Target, an SCP2 domain-containing protein from an unclassified Chloroflexota bacterium: MENFMVDITVEKLIYVLPKVFIPENAKNTRANIQIIATGTEGGEWGIRIIDHTCSVEEGQIENPDFSLIATTDDILKIFLGELDPLRAYMKGKIQFKGRIKHALEITELFSTNKSQIEAMISIED

Starting design, a three-helix minibinder of 65 residues: DLERHRRLVADILETRPPGEYEAGLRIHSRIRRLGRPSPEDARNLERFLRLLDSVEDEADRRMAA

Here is the predicted structure of the unmutated complex.
Amino acid sequence: MENFMVDITVEKLIYVLPKVFIPENAKNTRANIQIIATGTEGGEWGIRIIDHTCSVEEGQIENPDFSLIATTDDILKIFLGELDPLRAYMKGKIQFKGRIKHALEITELFSTNKSQIEAMISIED
Amino acid sequence: DLERHRRLVADILETRPPGEYEAGLRIHSRIRRLGRPSPEDARNLERFLRLLDSVEDEADRRMAA
């Protein structure tokens, strides 16, 4: 289990999110999302969704609609579809700031196909 | 404060009819796996998201009391 997560970092995953973004699922979504990853290879990234597009940036973003605070491993599992964010939240494994429904809405916006994600990460070299 | 809010949300969700919360999670998991919702799953997910909003509204009211 740990070996798979070491091969994909949170930074690499975050920066390919625009390439695996599903605009059809965005509908009228406009969201500024803060990711705060704790632990090894952690950091802070912003995800901006507007007009059926998605962009990402390093660091803190102004006035986020929603913040996800979790370990790097748990963030990877959430975006790879291996950890349900609501179950993890209810058990106290992760933290949210903002409306919890956004955690479900946001994860629907990105493919959880691991092969596709790995392929896109390889291209970003 | 975030932990107290989380505990309230979890408590309120767990007082709902058995299986209601789990049914919502199953629909969400199916949509994530398939990448595109059916019209029925989309409607049911929307209902579930409104349930989560109402649960969080109640938690907010209790935090303010």

The target's site has a hydrophobic middle (L86, Y89, M90, I100, L104) bordered by charges (D84, R87, R99, K101, E108). Binder helix 1 lies against target Y89 and M90, helix 2 runs from target R87 to T112, and helix 3 presents acidic side chains to target R99 and K101.

All structures and binding outcomes here are model outputs, not measurements. Each step edits the working design, the best binder so far.

## Step 1: A10F/L25V/H28I

Binder A10 touches target M90, L25 meets target L86 and R87, and H28 hydrogen-bonds to target T107 and the L104 backbone. With these edits in place, predicted binding is worse, and the starting design stays. I28 cannot make those hydrogen bonds and V25 loses target L86; either could explain the decline.

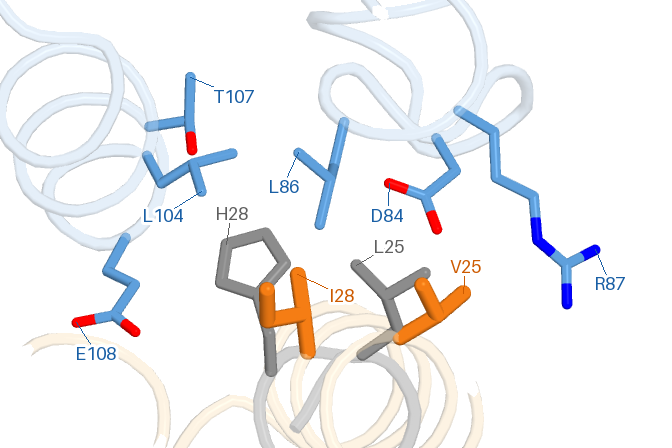
H28I and L25V near target L86, L104 and T107, with old side chains gray, new ones orange and target residues blue. Each close-up shows one of several predicted models, with close polar atoms joined by dashes; the text counts only contacts that most of the models share.

## Step 2: E14L/S29R/P37R

Binder E14 grazes target M90, while S29 and P37 have no lasting contact. The variant is predicted to far outperform the working design and replaces it. L14 settles against target M90, R29 forms a salt bridge with target D84 despite nearby R87, and R37 engages target E108 and the N25 backbone. Any of these additions may contribute.

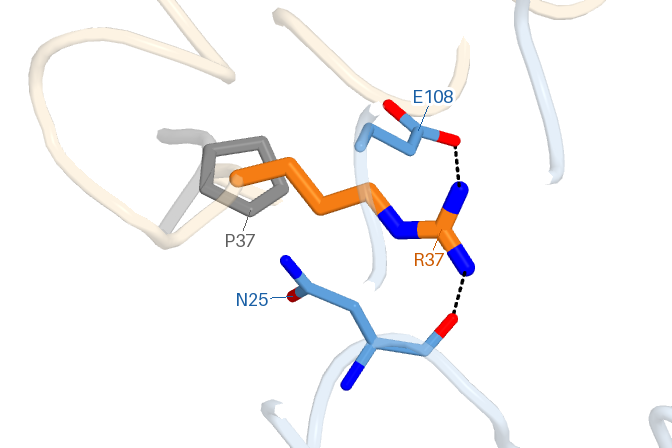
P37R with target N25 and E108.

## Step 3: L45F/S54A

Binder L45 brushes target E108, and S54 is off the interface. Computed affinity rises, and both edits carry forward. F45 reaches target L104, plausibly extending the hydrophobic contact. A54 makes no contact but could stabilize its helix.

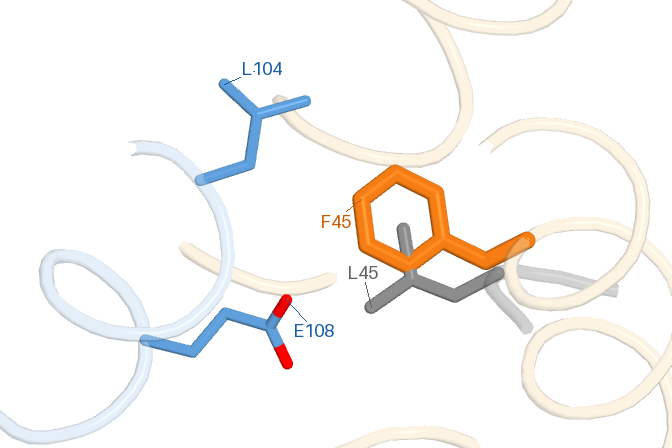
L45F with target L104 and E108.

## Step 4: H28R/R29E/I31K

Binder H28 contacts target P85, L104 and T107, R29 pairs with target D84, and I31 rests against target E108. The variant loses predicted affinity and is set aside. R28 bridges to target D84 and E108, and E29 to target R87, but K31 hardly engages. Binder E22 loses target R87 and L25 loses target L86, so the new pairings may cost existing ones.

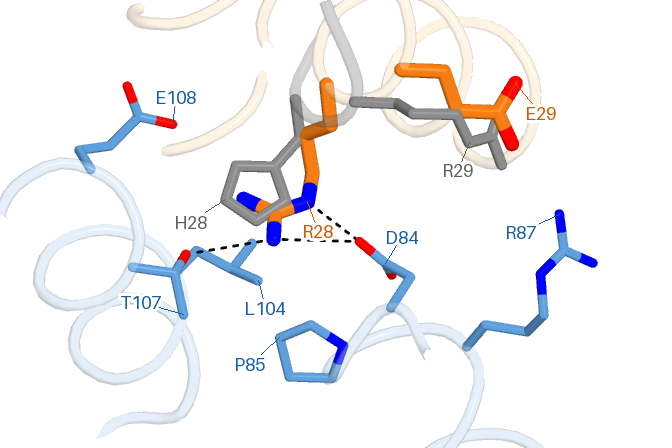
H28R and R29E with target D84, R87 and E108.

## Step 5: E20A/R29E/R37W

Binder E20 has no regular partner, while R29 and R37 pair with target D84 and E108. The computed verdict is greatly reduced binding, so nothing is kept. E29 again switches to target R87, W37 finds no partner, and binder H28 loses its hydrogen bonds. Giving up both arginines beside target acids is a likely cause.

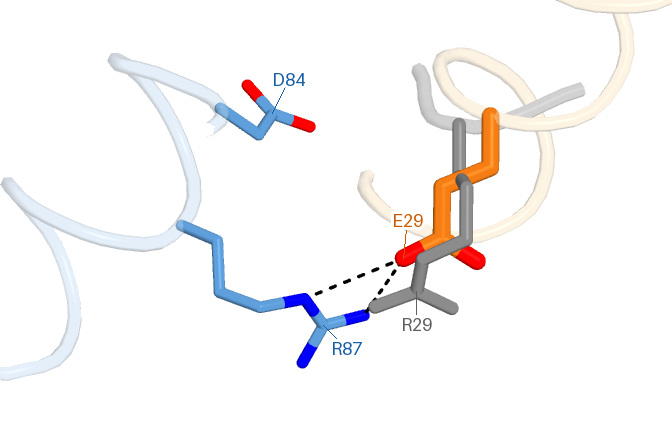
R29E with target D84 and R87, the old binder overlaid on the new pose.

## Step 6: F48M/L49Q

Binder F48 touches target L86, and L49 lies against target K101, L104 and E105. The variant is expected to bind far less tightly and is dropped. Q49 hydrogen-bonds to target K101 and E105 but leaves L104, and M48 loses target L86. The polar gains apparently cannot replace hydrophobic packing.

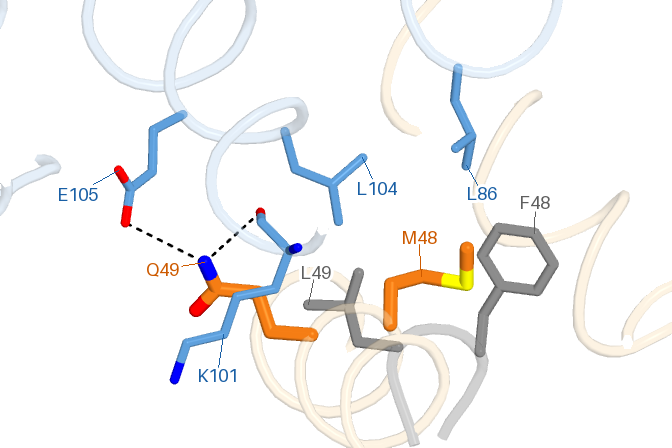
L49Q and F48M with target L86, K101, L104 and E105.

## Step 7: L14Y/H28Q/R37Y

Binder L14 touches target M90, H28 meets target P85, L104 and T107, and R37 pairs with target E108. With these edits in place, modelled binding is much worse, and the working design stands. Y14 retains its contact, but Q28 loses target P85 and the L104 backbone bond. Y37 trades a salt bridge for a neutral hydrogen bond, perhaps a poor exchange.

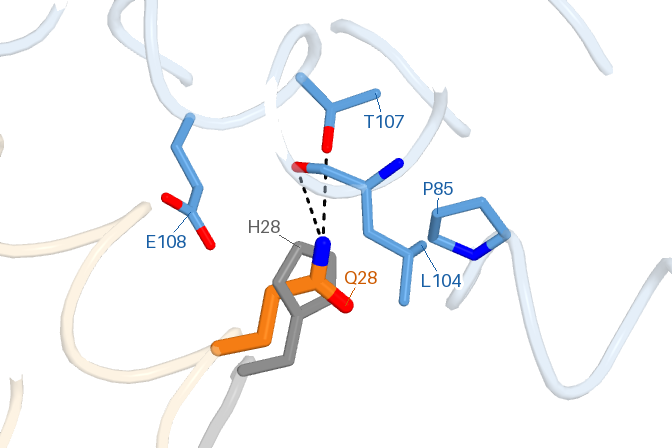
H28Q with target P85, L104 and T107.

## Step 8: E22D/F48I/E56H

Binder E22 pairs with target R87, F48 touches target L86, and E56 engages target R99 and the I100 backbone. The variant is predicted to fall far short of the working design and is discarded. The shorter D22 and I48 seem unable to hold their old partners, while H56 stays in contact without the salt bridge or hydrogen bond.

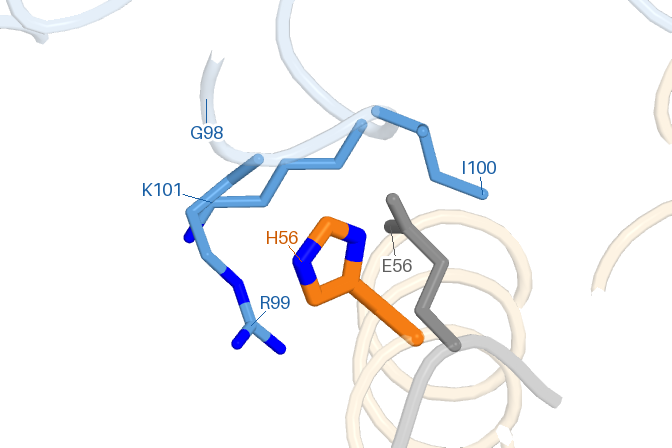
E56H with target R99 and I100.

## Step 9: R6W/R37K/L49M

Binder R6 contacts target Y89, G92 and the M90 backbone, R37 pairs with target E108, and L49 meets target K101, L104 and E105. Computed affinity falls sharply, and the edits are dropped. W6 hydrogen-bonds to the target's Y89 backbone instead, while K37 and M49 keep their partners. The contacts do not explain so large a loss.

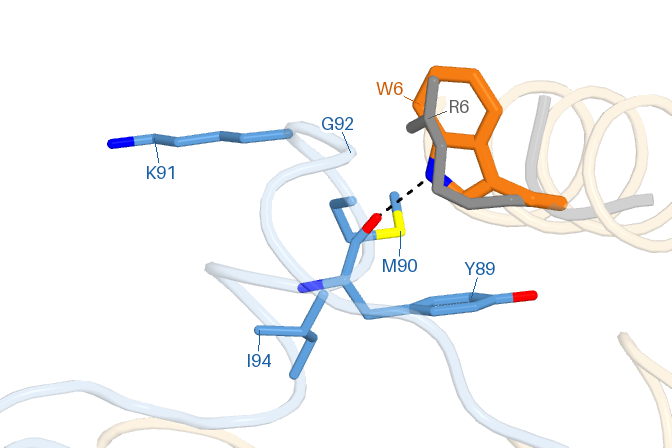
R6W with target Y89, M90 and G92.

## Step 10: H28Y/R32N/F48M

Binder H28 contacts target P85, L104 and T107, R32 hydrogen-bonds to target I78 and T112, and F48 touches target L86. The variant loses much predicted affinity and is rejected. Y28 retains only target T107, M48 shifts to target L104, and N32 is probably too short to reach the target's I78 backbone.

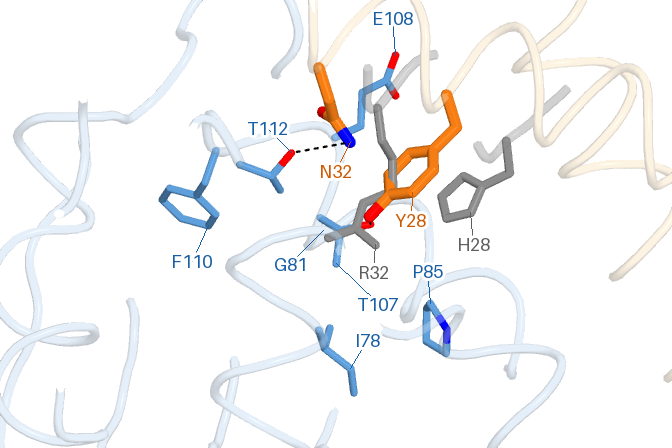
H28Y and R32N with target I78, P85, T107 and T112.

## Step 11: V9W/L14V/R32K

Binder V9 touches target Y89, L14 touches target M90, and R32 engages target I78, T107 and T112. The modelled verdict is much weaker binding, leaving the working design unchanged. W9 spreads across target L86, Y89, M90 and I100, but V14 and K32 nearly disengage. Those losses may outweigh the added bulk, or tryptophan may itself fit poorly.

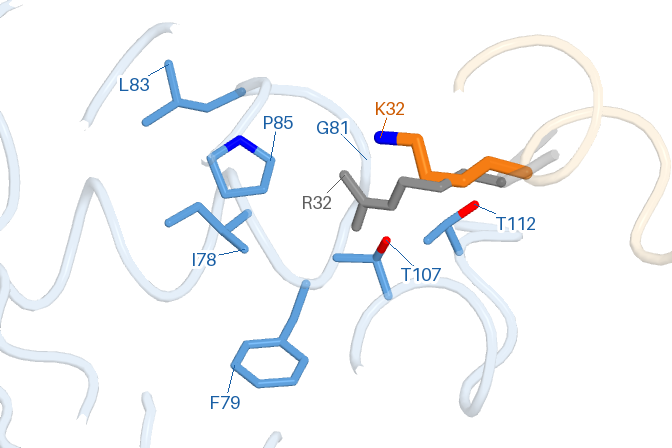
R32K with target I78, T107 and T112.

## Step 12: L2F/Y21H/E56A

Binder L2 touches target K97, Y21 covers target L86 and M90, and E56 engages target R99 and I100. The variant is expected to bind far less tightly and is not kept. Its placement is too uncertain to assign contacts, though reduced hydrophobic cover at binder position 21 is one possible cause.

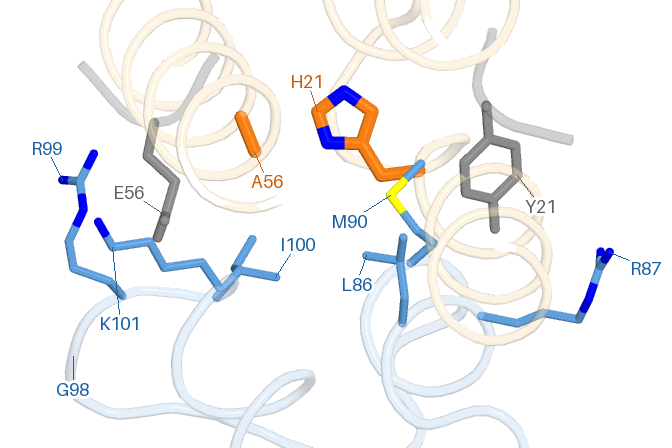
E56A and Y21H overlaid on the earlier pose, with target L86, M90, R99 and I100.

## Step 13: L2Q/R6M/Y21N

Binder L2 meets target K97, R6 hydrogen-bonds to the target's M90 backbone, and Y21 covers target L86 and M90. With these edits in place, predicted binding is far worse, and none is retained. Again no reliable docked arrangement emerges. Losing arginine's hydrogen-bond donors or tyrosine's broad ring could be responsible.

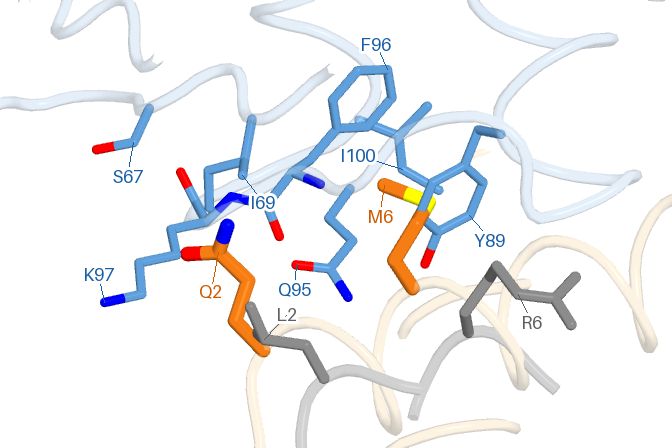
R6M and L2Q overlaid on the earlier pose, with target Y89 and K97.

## Step 14: H5Y/R6D/D53E

Binder H5 grazes target Y89, R6 contacts target Y89, M90 and G92, and D53 bridges target R99 and K101. The variant heavily underperforms the working design in prediction and is dropped. Y5 stays marginal, D6 hydrogen-bonds to target Y89 instead of M90, and E53 loses the salt bridge to target R99. Both of the latter changes plausibly hurt.

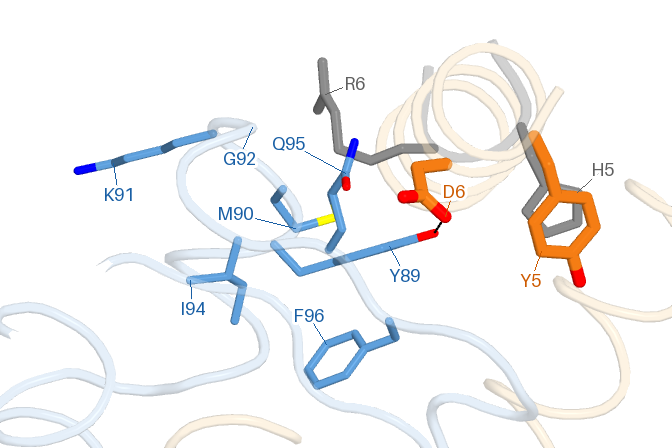
R6D and H5Y with target Y89, M90 and G92.

## Step 15: L2K/L13Y/E56D

Binder L2 touches target K97, L13 touches target M90, and E56 engages target R99 and I100. Computed affinity falls steeply, so the working design stays. D56 preserves its contacts, K2 nearly disengages, and Y13 adds target L86. Binder L14 loses target M90, suggesting that tyrosine may crowd its neighbor.

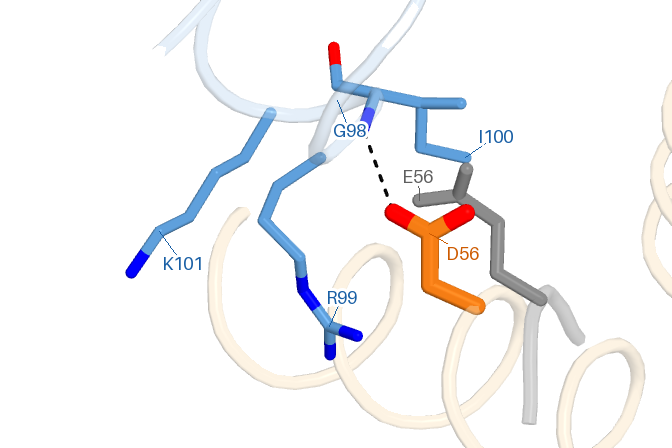
E56D with target R99 and I100.

## Step 16: P17Y/E56Y/R62I

Binder P17 and R62 are off the interface, while E56 pairs with target R99 and hydrogen-bonds to the I100 backbone. The variant gains predicted affinity and becomes the working design. Y56 gives up the salt bridge but keeps the packing and backbone bond, adding a hydrogen bond to target Y89. That reach may help, although indirect effects from Y17 and I62, which remain out of contact, cannot be excluded.

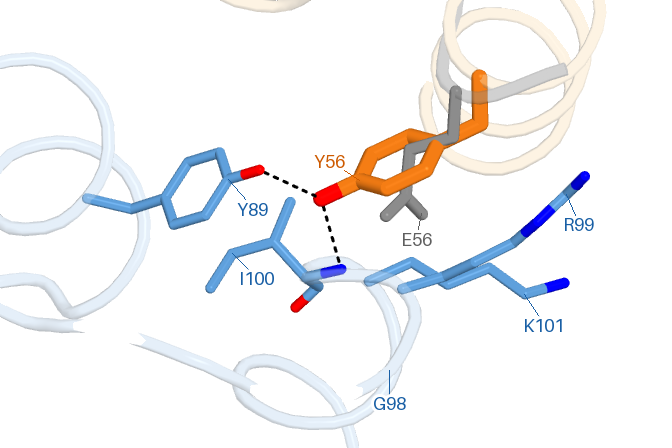
E56Y with target Y89, R99 and I100.

## Step 17: A10G/L13A/L49G

Binder A10 and L13 flank target M90, and L49 meets target K101 and E105. The computed verdict is sharply reduced binding, and the edits are discarded. All these contacts fade, and binder L14 also loses target M90. Lost packing is the likely cause, perhaps compounded by glycine loosening the helices.

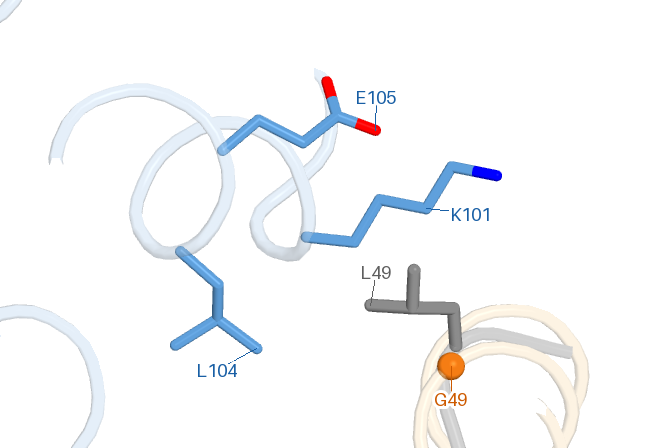
L49G with target K101, L104 and E105.

## Step 18: A10V/E22D/R37E

Binder A10 touches target M90, E22 now only skims target R87, and R37 pairs with target E108. The variant is expected to bind much less tightly and is set aside. It cannot be placed with confidence, so repulsion between binder E37 and target E108 remains a guess.

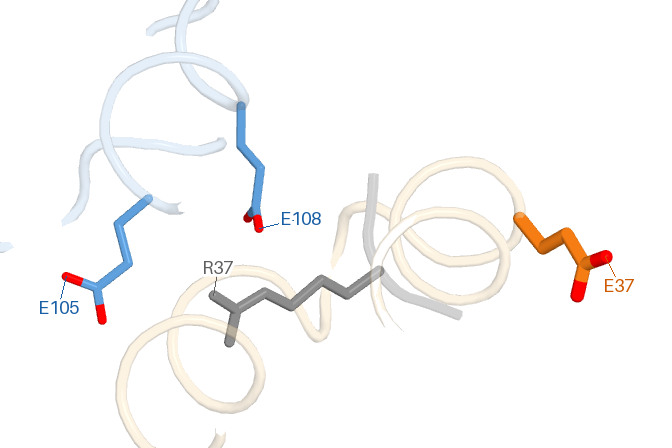
R37E overlaid on the earlier pose, with target E105 and E108.

## Step 19: L2A/F45K

Binder L2 touches target K97, and F45 touches target L104. With these edits in place, predicted binding is about the same, and the working design is retained. A2 loses contact, while K45 swaps packing for a salt bridge to target E108. Binder R29 also regains its bridge to target D84, lost in step 16, so gains and losses may cancel.

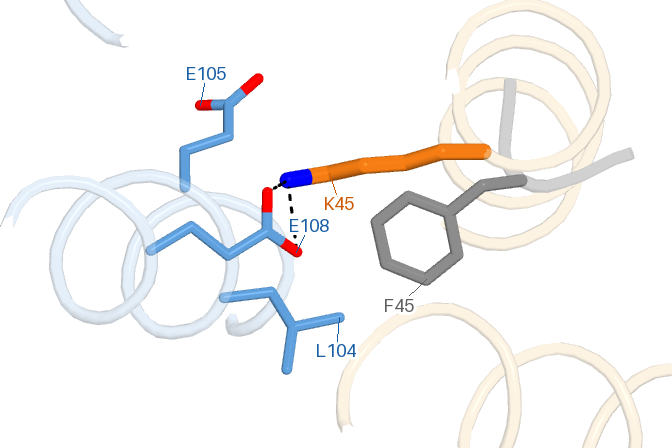
F45K with target L104 and E108.

## The resulting design

The best design comes from step 16, carries E14L/P17Y/S29R/P37R/L45F/S54A/E56Y/R62I, and is predicted to bind far better than the start, with a confidently modelled interface.

Final sequence: DLERHRRLVADILLTRYPGEYEAGLRIHRRIRRLGRRSPEDARNFERFLRLLDAVYDEADRIMAA

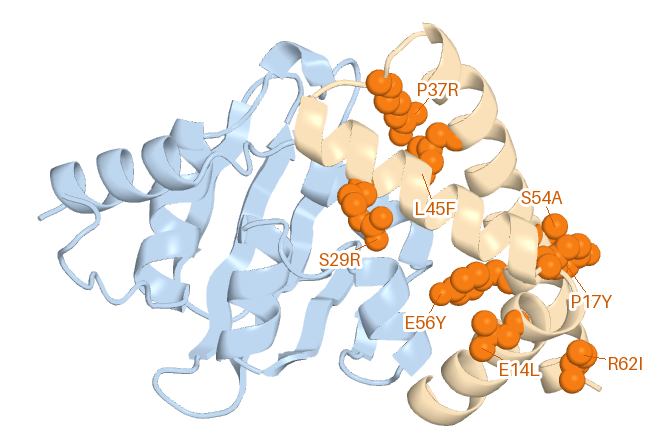
The final complex, with the target pale blue, the binder pale orange and side chains changed from the start as orange spheres.

## What this target wants

The predictions favor close hydrophobic cover of the site's middle: binder A10, L13, L14 and Y21 around target M90, binder L25 and F48 on target L86, and binder L49 beside target K101. Around that core, they favor binder R6, H28 and R32 hydrogen-bonding to the target backbone, arginine at 37 facing target E108, and aspartates at 53, 57 and 60 facing target R99. Binder position 56 accommodates a tyrosine reaching target Y89, while 2 and 45 tolerate a joint change to alanine and lysine.

Because the edits came in groups, each preference is an inference. The predictions argue against shrinking the core side chains or making them polar, replacing binder H28 or R32, and placing acids at binder positions 6, 29 or 37. They also disfavor extra bulk or new salt bridges that displace the packing on target L86 and M90.